# Reading a Nanobody Interface on an AIG2-like Domain

## The surface the binder covers

The target is a gamma-glutamylcyclotransferase AIG2-like domain-containing protein from Burkholderiaceae. The binder covers a sheet edge on it: Y5 to S8 on one strand, R29 to A32 on another, V72 and M95 nearby, and the stretch from L105 to L108. The loop at T100, A101 and A102 flanks this sheet, as does the chain's N-terminal end. Much of the surface is nonpolar, but E4, E6 and R29 add charge.

Target sequence: MGSEYEFSYFAYGSNMSVRRLVARLPSARVVATGVVTGYKLAFDKVSKDGSGKCDCEHTGVAGDRVYGVIFVVAGGERAALDRFEGVGTGYEPLMVRVETAAGGLYALTYVATKKQTGLRPYHWYKQHVLVGAREANLPEDYVRAINAVVSLEDPDSARTEKELRIYTAA

The binder is a nanobody, a single antibody domain that makes contact mainly through three loops, CDR1, CDR2 and CDR3. Residues in both proteins are numbered sequentially along the chain shown.

Starting binder sequence: EVQLVESGGGLVQAGGSLRLSCAASGSISNIELSRWYRQAPGKQRELVASISFLGITDYVDSVKGRFTISRDNAENTLYLQMNSLKPEDTAVYYCWDLPLGFISKSYWGQGTQVTVSS

A model of the two together, with the target as the first chain:
Amino acid sequence: MGSEYEFSYFAYGSNMSVRRLVARLPSARVVATGVVTGYKLAFDKVSKDGSGKCDCEHTGVAGDRVYGVIFVVAGGERAALDRFEGVGTGYEPLMVRVETAAGGLYALTYVATKKQTGLRPYHWYKQHVLVGAREANLPEDYVRAINAVVSLEDPDSARTEKELRIYTAA
Amino acid sequence: EVQLVESGGGLVQAGGSLRLSCAASGSISNIELSRWYRQAPGKQRELVASISFLGITDYVDSVKGRFTISRDNAENTLYLQMNSLKPEDTAVYYCWDLPLGFISKSYWGQGTQVTVSS
């Protein structure tokens, strides 16, 4: 179903790390970077592990922006993307207009449905976001703002090692 | 509705060069992503190179530094410049285009044979 079709996916969190995303969705390929206006980046999505994950929070404020990476993904991998994004367990899909250097386009993204103020990301999760943001050459002030977010050491050190292993194997 | 036609294949000695072209027949909207694939006899089709509408390229490791993908948007033509060719590059090469859109159907060419003799 849809194996000949491809869809556009806007990643603004840990999935901006190409190495991480391709490990999960082998068909994914970067086509652009861009920005969604009227939204802001937050780390307020409630995770099972007690930490905060990225959210593209609608504010309606014209100056608010979320930067990210647009991938093209094979239609046959949509179900896998929904699963590891946690559709039904705290995220849901949304179509957004992303502005790129060559004009705007529509892409699928995922926004948090379970949120809480005061959450902090684990250090390893923030590293995924930072790796992706730097790989995509997102604006320096935006990257600095992400780097400045206070993060927590994950009490599960094995999980930290597992998550960050992908950056030592290449 | 849209047909992609490859050209530029042929027989070449190891160390030589070829330039493949892929032209679309008919009207096609802006292209979001283009790719070259290849398939050697008895092997799976593999991605060789890709280029996005913003010029972001990617290559399989075995061709990096030897092959260059490019696109002429005015002519709506995709190219693959293949230098320092090796016998293991022998394959049928296919072009692939994805029109701009939230959900888009990809288009495949019919293929062009590249044969590299030692």
């Amino acid at each position: 179903m849809g194996s000949e079709y491809e869809f556009s996916y806007f990643a603004y969190g840990s999935n901006m790390s190409v190495r991480r995303l391709v490990a999960r969705l082998p068909s994914a390929r970067v086509v652009a970077t861009g920005v969604v206006t009227g939204y802001k980046l937050a780390f307020d999505k409630v995770s099972k592990d007690g930490s905060g994950k990225c959210d593209c929070e609608h504010t309606g404020v014209a100056g608010d922006r979320v930067y990210g990476v647009i991938f093209v993904v094979a239609g046959g991998e949509r179900a896998a993307l929904d699963r590891f994004e946690g559709v039904g367990t705290g995220y849901e899909p949304l179509m957004v207009r992303v502005e790129t250097a060559a004009g705007g386009l529509y892409a699928l993204t995922y926004v948090a449905t379970k949120k809480q103020t005061g959450l902090r990301p684990y250090h390893w999760y923030k590293q995924h976001v930072l790796v992706g943001a730097r790989e995509a050459n997102l604006p320096e002030d935006y990257v600095r703002a992400i780097n400045a977010v206070v993060s927590l050491e994950d009490p599960d050190s094995a999980r930290t090692e597992k998550e960050l292993r992908i950056y030592t194997a290449a | 509705e849209v047909q992609l036609v490859e050209s530029g294949g042929g027989l070449v000695q190891a160390g030589g060069s070829l330039r493949l072209s892929c032209a679309a027949s008919g009207s096609i909207s802006n292209i979001e992503l283009s790719r070259w694939y290849r398939q050697a006899p008895g092997k799976q089709r593999e991605l060789v190179a890709s280029i996005s509408f913003l010029g972001i390229t990617d290559y399989v490791d075995s061709v990096k530094g030897r092959f260059t993908i490019s696109r002429d948007n005015a002519e709506n033509t995709l190219y693959l410049q293949m230098n320092s060719l090796k016998p293991e590059d022998t394959a049928v090469y296919y072009c692939w285009d994805l029109p701009l859109g939230f959900i888009s159907k990809s288009y495949w060419g019919q293929g062009t044979q590249v044969t590299v003799s030692s």

All structures and binding effects described here are computed predictions; none has been measured. Each candidate is compared with the reference, the best design so far, which at first is the starting binder.

## CDR2 beside V31 and the alanines

The first candidate carries the mutation S52M in CDR2. The target is predicted to associate less readily with this variant than with the reference, which therefore stays as it is. In the reference, the side chain of S52 hydrogen-bonds to the backbone of the target's V31 and also rests against that residue. The model finds no reliable placement for M52. A likely reason is that methionine, larger and without a hydroxyl, cannot replace serine's hydrogen bond.

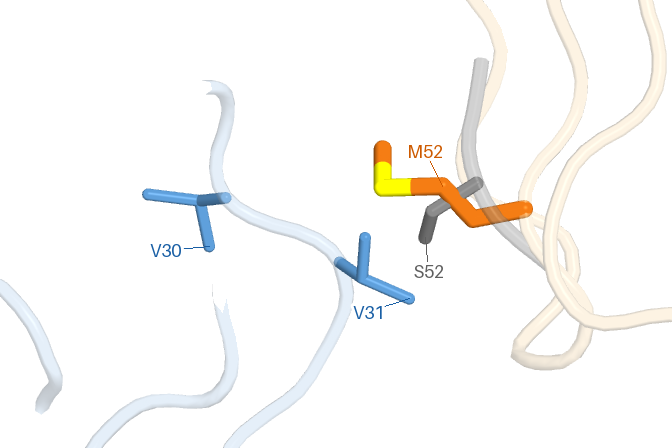
Close-up of S52M beside the target's V30 and V31, with the old side chain in gray, the new one in orange and the target's residues in blue. Throughout, dashed lines are the polar contacts of just the one model drawn; the discussion ignores those that don't recur across predictions.

The next candidate tests S52P at the same position. The call is that predicted binding is down, and the reference is kept. The starting point is again the serine's hydrogen bond and contact with the target's V31. P52 has no dependable modelled position, so its own contacts cannot be read. Proline's side chain has no polar group, which probably costs the binder the same hydrogen bond.

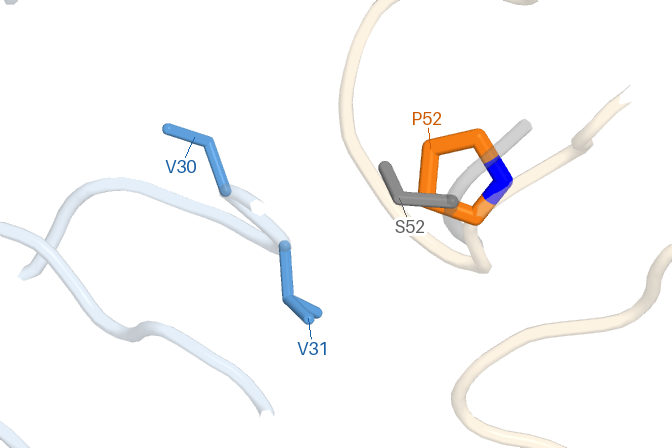
Close-up of S52P beside the target's V30 and V31.

L54V trims a leucine in CDR2. With V54 in place, predicted binding to the target is stronger than for the reference, and the mutation is carried forward. L54 touches the target's A32 and A102, whereas V54 keeps only A32. The neighboring F53 gains contact with the target's T100 and loses V31. The gain does not come from a larger number of contacts; perhaps the smaller side chain simply suits the small alanine better.

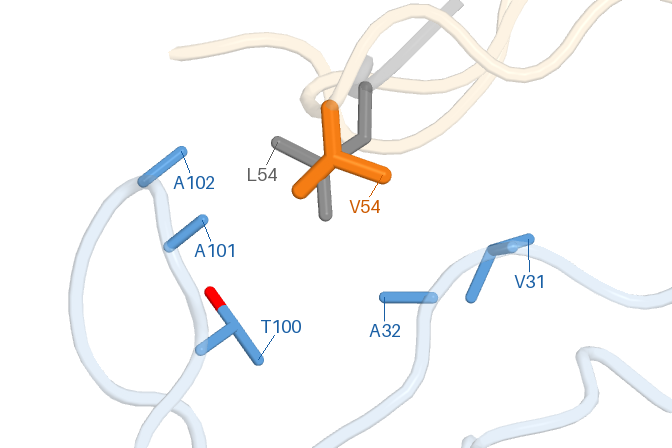
Close-up of L54V near the target's V31, A32, T100, A101 and A102.

F53Y adds a hydroxyl to the neighboring CDR2 residue. Judged against the reference, it confers greatly diminished predicted binding and is dropped. F53 lies against the target's A32, T100, A102 and L105, a mostly nonpolar group. Y53 has no trustworthy modelled position. Since the two side chains differ only by the hydroxyl, the added polarity is the likely problem.

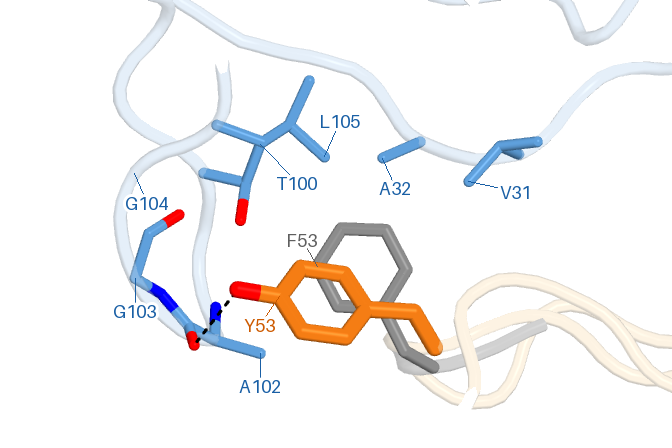
Close-up of F53Y near the target's V31, A32, T100, A102, G103, G104 and L105.

F53Q places an amide at the same position. When evaluated, this binder is predicted to bind far more weakly than the reference, which remains unchanged. The phenylalanine's contacts with the target's A32, T100, A102 and L105 are again the ones at stake, and the pose of Q53 is too uncertain to show what replaces them. A polar side chain probably fits this nonpolar surrounding poorly.

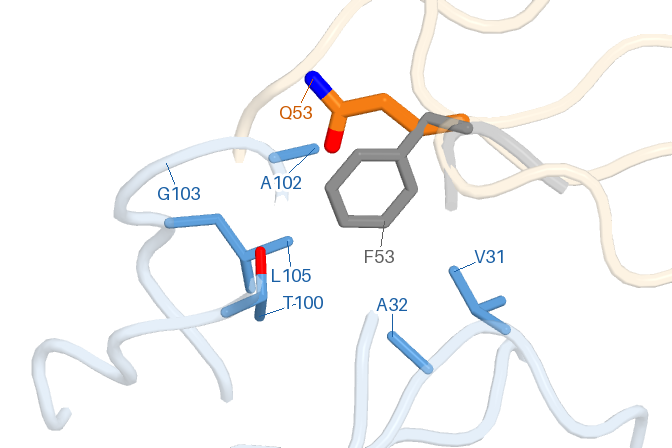
Close-up of F53Q near the target's V31, A32, T100, A102, G103 and L105.

## CDR3 along the strands, and CDR2 again

F102M changes a CDR3 residue in the middle of the interface. Its predicted effect on binding is favorable, and the reference now carries M102. The backbone of F102 pairs with the backbone of the target's S8, while its side chain covers M95, Y106, A107 and L108. M102 keeps the backbone pairing and every side-chain contact except L108. The less bulky methionine may settle more easily on this surface.

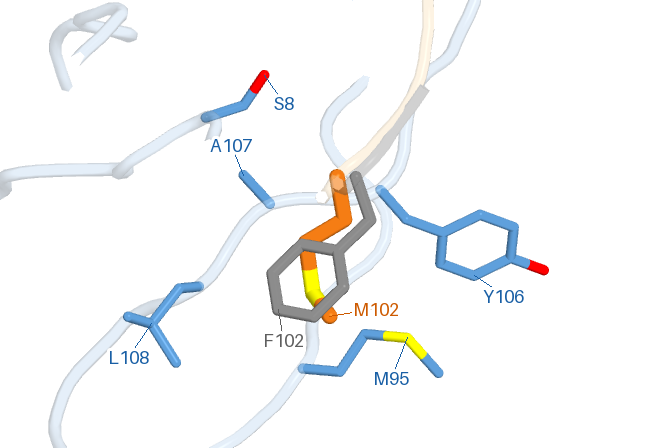
Close-up of F102M near the target's S8, M95, Y106, A107 and L108.

F53V returns to CDR2 with a smaller nonpolar side chain. The target is predicted to associate with this variant about as readily as with the reference, so the mutation is not adopted. F53 now reaches the target's V31, A32, T100, A102 and L105; V53 reaches only A102, while the binder's V54 gains A101. Valine is smaller but still nonpolar, which may be why so much lost contact costs so little here.

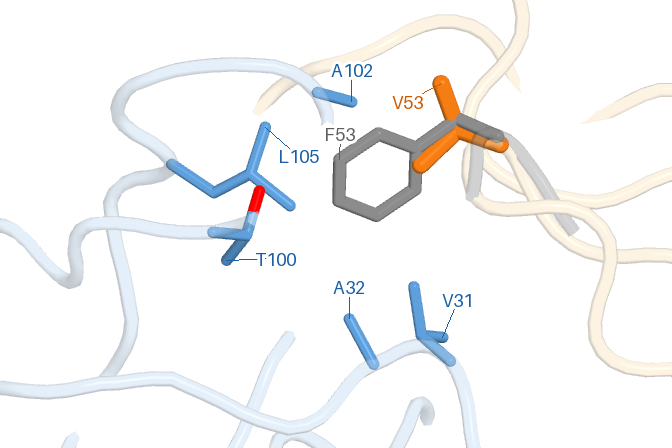
Close-up of F53V near the target's V31, A32, T100, A102 and L105.

L100V shortens a CDR3 leucine. The call is that predicted binding is flat, and the reference keeps L100. That leucine has one partner, the target's L105, and V100 only grazes it. The shorter side chain stays nonpolar, and the contact it weakens appears to contribute little by itself.

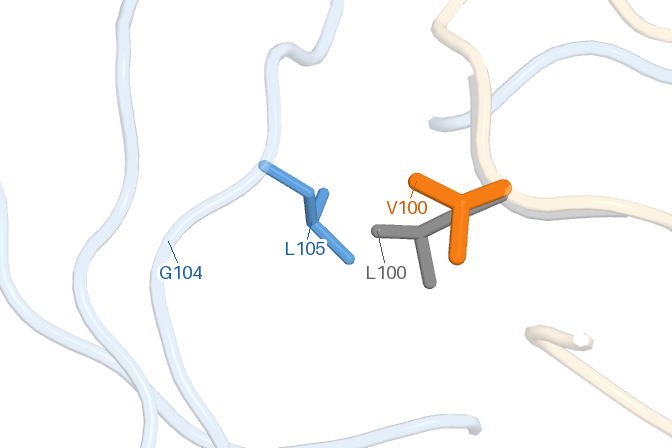
Close-up of L100V near the target's G104 and L105.

## CDR1 and the tip of CDR3

E32L replaces an acid in CDR1 with a nonpolar residue. With L32 in place, predicted binding to the target is stronger than for the reference, and the mutation is kept. E32 hydrogen-bonds to the target's S8 and touches V31 and V72. L32 makes only marginal contact with S8 and V31, so the listed contacts do not explain the gain. One possibility is that a charged group was poorly suited to a place beside two valines.

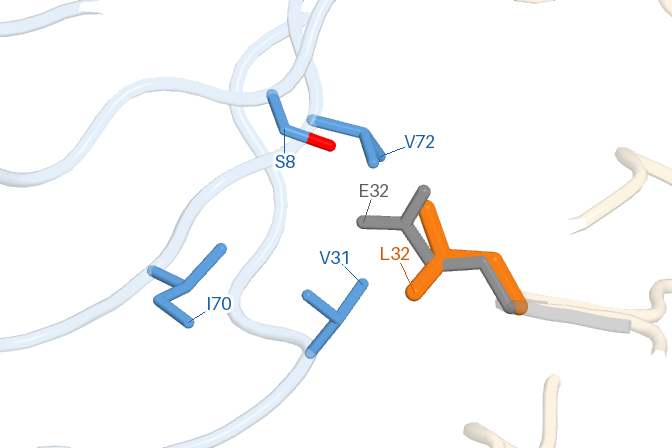
Close-up of E32L near the target's S8, V31, I70 and V72.

G101R puts a long, charged side chain where CDR3 had none. Judged against the reference, it confers greatly diminished predicted binding and is rejected. The backbone of G101 hydrogen-bonds to the target's S8; with R101 that bond is gone and only a faint contact with S8 remains. Arginine's bulk probably disturbs the close approach that glycine permits.

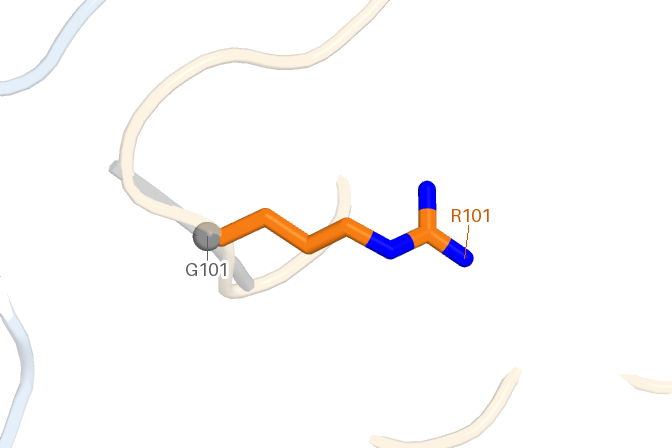
Close-up of G101R, where no target residue is close enough to be drawn.

The following candidate combines M102F, which restores the starting residue, with K105E. This binder is predicted to bind more weakly than the reference, which keeps M102 and K105. F102 retains the backbone pairing with the target's S8 and regains L108 alongside M95, Y106 and A107. E105 still touches Y5 and gains a hydrogen bond to S3, but the backbone bond from the binder's G101 to S8 disappears. The new negative charge near the target's E4 and E6 may be unwelcome, though the pair does not show which mutation matters more.

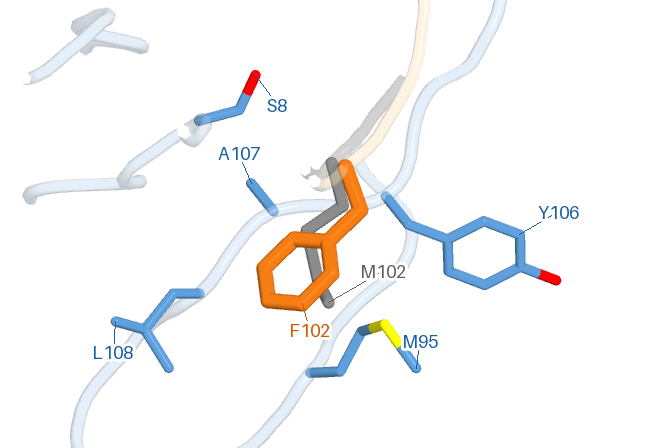
Close-up of M102F near the target's S8, M95, Y106, A107 and L108.

S52D brings a charge to the CDR2 serine. Its predicted effect on binding is strongly unfavorable, and S52 stays. The serine's side-chain hydrogen bond to the backbone of the target's V31, and its contact with that residue, are again what the mutation puts at risk. The model cannot place D52 with confidence. A negative charge probably sits badly beside nonpolar V31.

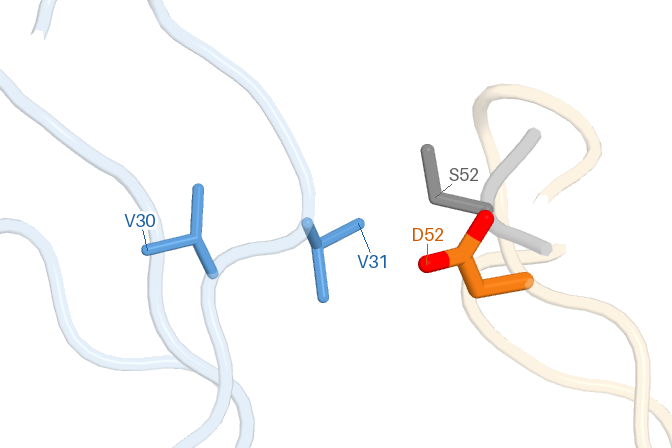
Close-up of S52D beside the target's V30 and V31.

## The outer part of CDR3

Y107S removes an aromatic ring near the end of CDR3. The target is predicted to associate with this variant about as readily as with the reference, and Y107 is retained. Neither Y107 nor S107 holds a steady contact with the target. The neighboring S106 loses its side-chain hydrogen bond to the backbone of the target's E4, apparently at little cost. The flat result fits a side chain that lies outside the main contact area.

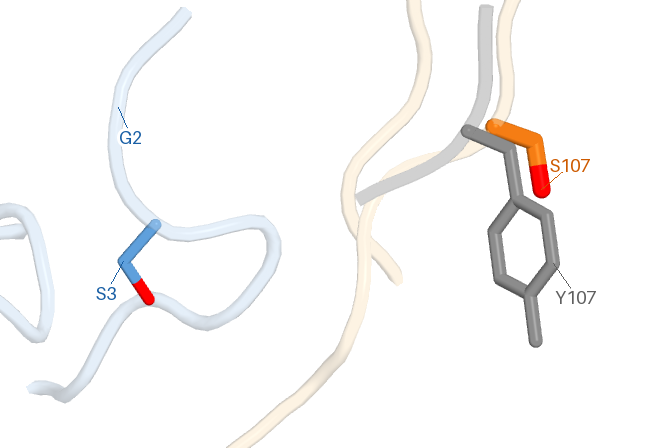
Close-up of Y107S near the target's G2 and S3.

P99D introduces an acid between two CDR3 leucines. The call is that predicted binding is sharply down, so P99 stays. The proline has no steady contact with the target, and D99 has no reliable modelled position, so contacts cannot explain the loss. A charge between L98 and L100, which both meet the target through nonpolar side chains, may upset this part of the loop.

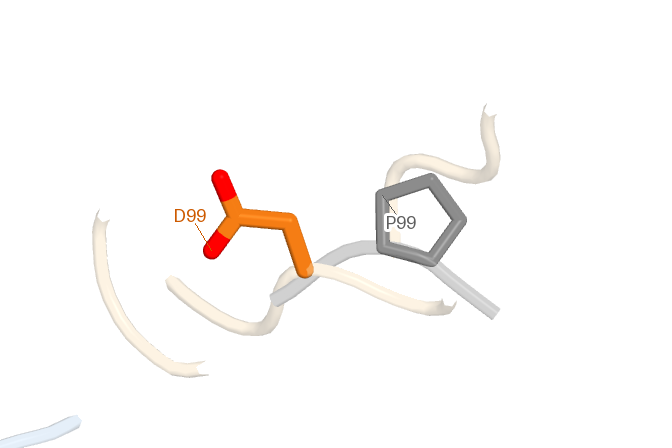
Close-up of P99D, where no target residue is close enough to be drawn.

## CDR1 together with its neighbors

L33F in CDR1 is paired with Y107H in CDR3. With both in place, predicted binding to the target is about the same as for the reference, which is left unchanged. L33 touches the target's V31; F33 shifts to R29 and V72. The binder's L32 gains L105, but F53 loses A32 and T100, and the backbone bond from G101 to S8 is lost. H107, like Y107, has no steady contact. Gains and losses seem to offset each other, without showing what either mutation does alone.

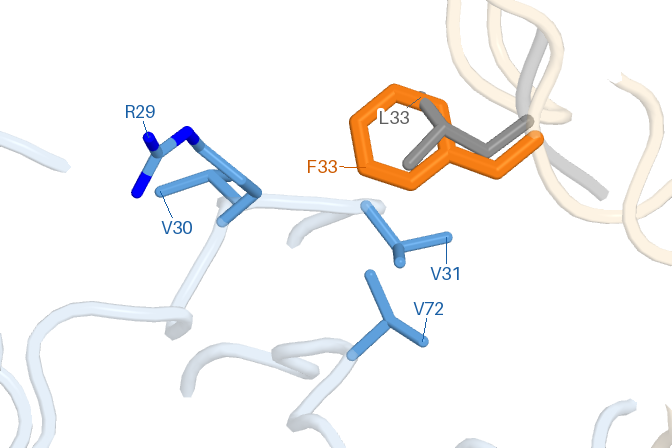
Close-up of L33F near the target's R29, V30, V31 and V72.

R35K in CDR1 is paired with G101S in CDR3. Judged against the reference, the pair confers greatly diminished predicted binding and is discarded. R35 forms a salt bridge with the target's E6 despite the like charge of R29 close by. K35 loses the salt bridge but remains near R29. S101 loses the backbone hydrogen bond to S8, and the binder's M102 loses A107. Losing the charge pairing with E6 is a plausible cause, but the share due to each mutation is unknown.

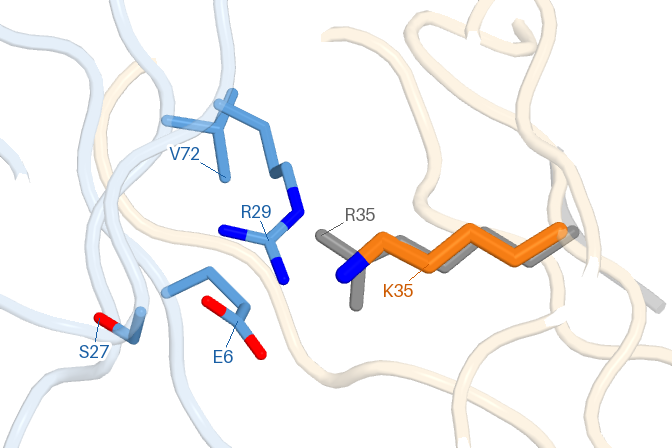
Close-up of R35K near the target's E6, S27, R29 and V72.

L33D is paired with F53V. This binder is predicted to bind more strongly than the reference, and both mutations are carried forward. D33 still touches the target's V31, as L33 did. V53 keeps only A102 of the phenylalanine's five partners, while the binder's V54 gains A101 and A102 and M102 gains L108. F53V was neutral alone in an earlier reference, which points toward L33D or the combination, but L33D has not been tested by itself. The contacts do not settle the matter.

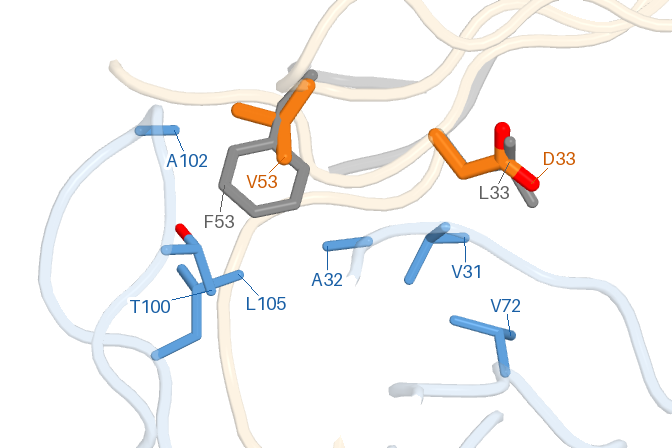
Close-up of L33D and F53V near the target's V31, A32, V72, T100, A102 and L105.

K105I and S106D alter two neighbors in CDR3. Their joint predicted effect on binding is strongly unfavorable, and the reference stands. K105 forms a salt bridge with the target's E4 and touches Y5; I105 only skims S3 and E4. S106 bonds to E4 through both backbone and side chain, whereas D106 has no steady contact. The binder's R35 gains a salt bridge with E6, but W96 loses E6, and M102 loses its pairing with S8 and its contact with M95. Replacing a positive charge and adding a negative one beside E4 is a likely cause, with the two effects unseparated.

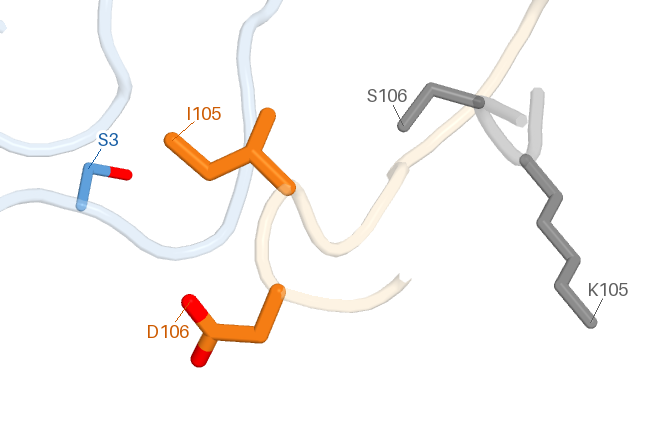
Close-up of K105I and S106D near the target's S3, with the old binder laid onto the new pose.

## The best design

The best design is the reference that emerged from L33D with F53V. It differs from the starting binder by E32L, L33D, F53V, L54V and F102M, and is predicted to bind far more strongly.

Best binder sequence: EVQLVESGGGLVQAGGSLRLSCAASGSISNILDSRWYRQAPGKQRELVASISVVGITDYVDSVKGRFTISRDNAENTLYLQMNSLKPEDTAVYYCWDLPLGMISKSYWGQGTQVTVSS

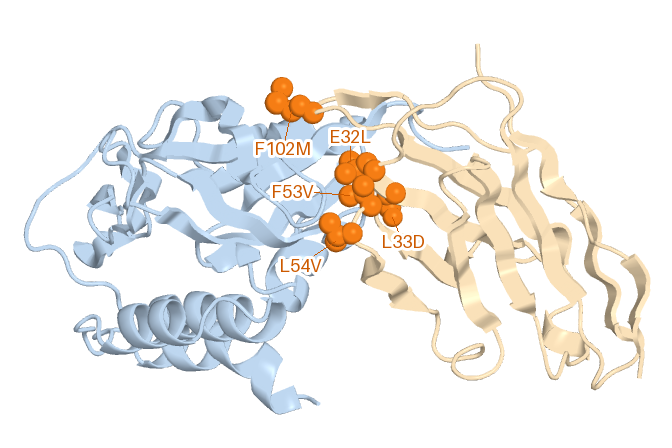
The whole final complex, with the target in pale blue, the binder in pale orange and the side chains that differ from the start as orange spheres.

## What this target wants from a binder

In CDR2, the predictions favor a small, neutral side chain that can hydrogen-bond at position 52, beside the target's V31. Serine does this, and methionine, proline and aspartate all fare worse. Position 53 faces A102 and its neighbors and calls for a nonpolar side chain: phenylalanine and valine are both tolerated, whereas tyrosine and glutamine are not. At position 54, valine is preferred to leucine.

In CDR1, leucine is favored over glutamate at position 32. Aspartate at 33 belongs to the best design, but its own contribution is unproven. Arginine at 35 is worth keeping, with some doubt: its replacement by lysine was tested only alongside G101S, and its salt bridge with E6 is absent from the final model.

In CDR3, methionine is favored at position 102, where the backbone pairs with S8 and the side chain covers M95, Y106, A107 and L108. Glycine at 101 is the safest choice, since arginine is strongly disfavored. Lysine at 105 suits the acidic E4, and both candidates that removed it fared worse, though each carried a second mutation. Proline at 99 should stay even though it does not touch the target. Positions 100 and 107 look more forgiving, at least toward the L100V and Y107S changes.

Overall, the predictions favor modest nonpolar side chains against the valines and alanines, and a positive charge near E4. They advise against polar groups at position 53, bulk at 101, and new negative charges at 52 or 99.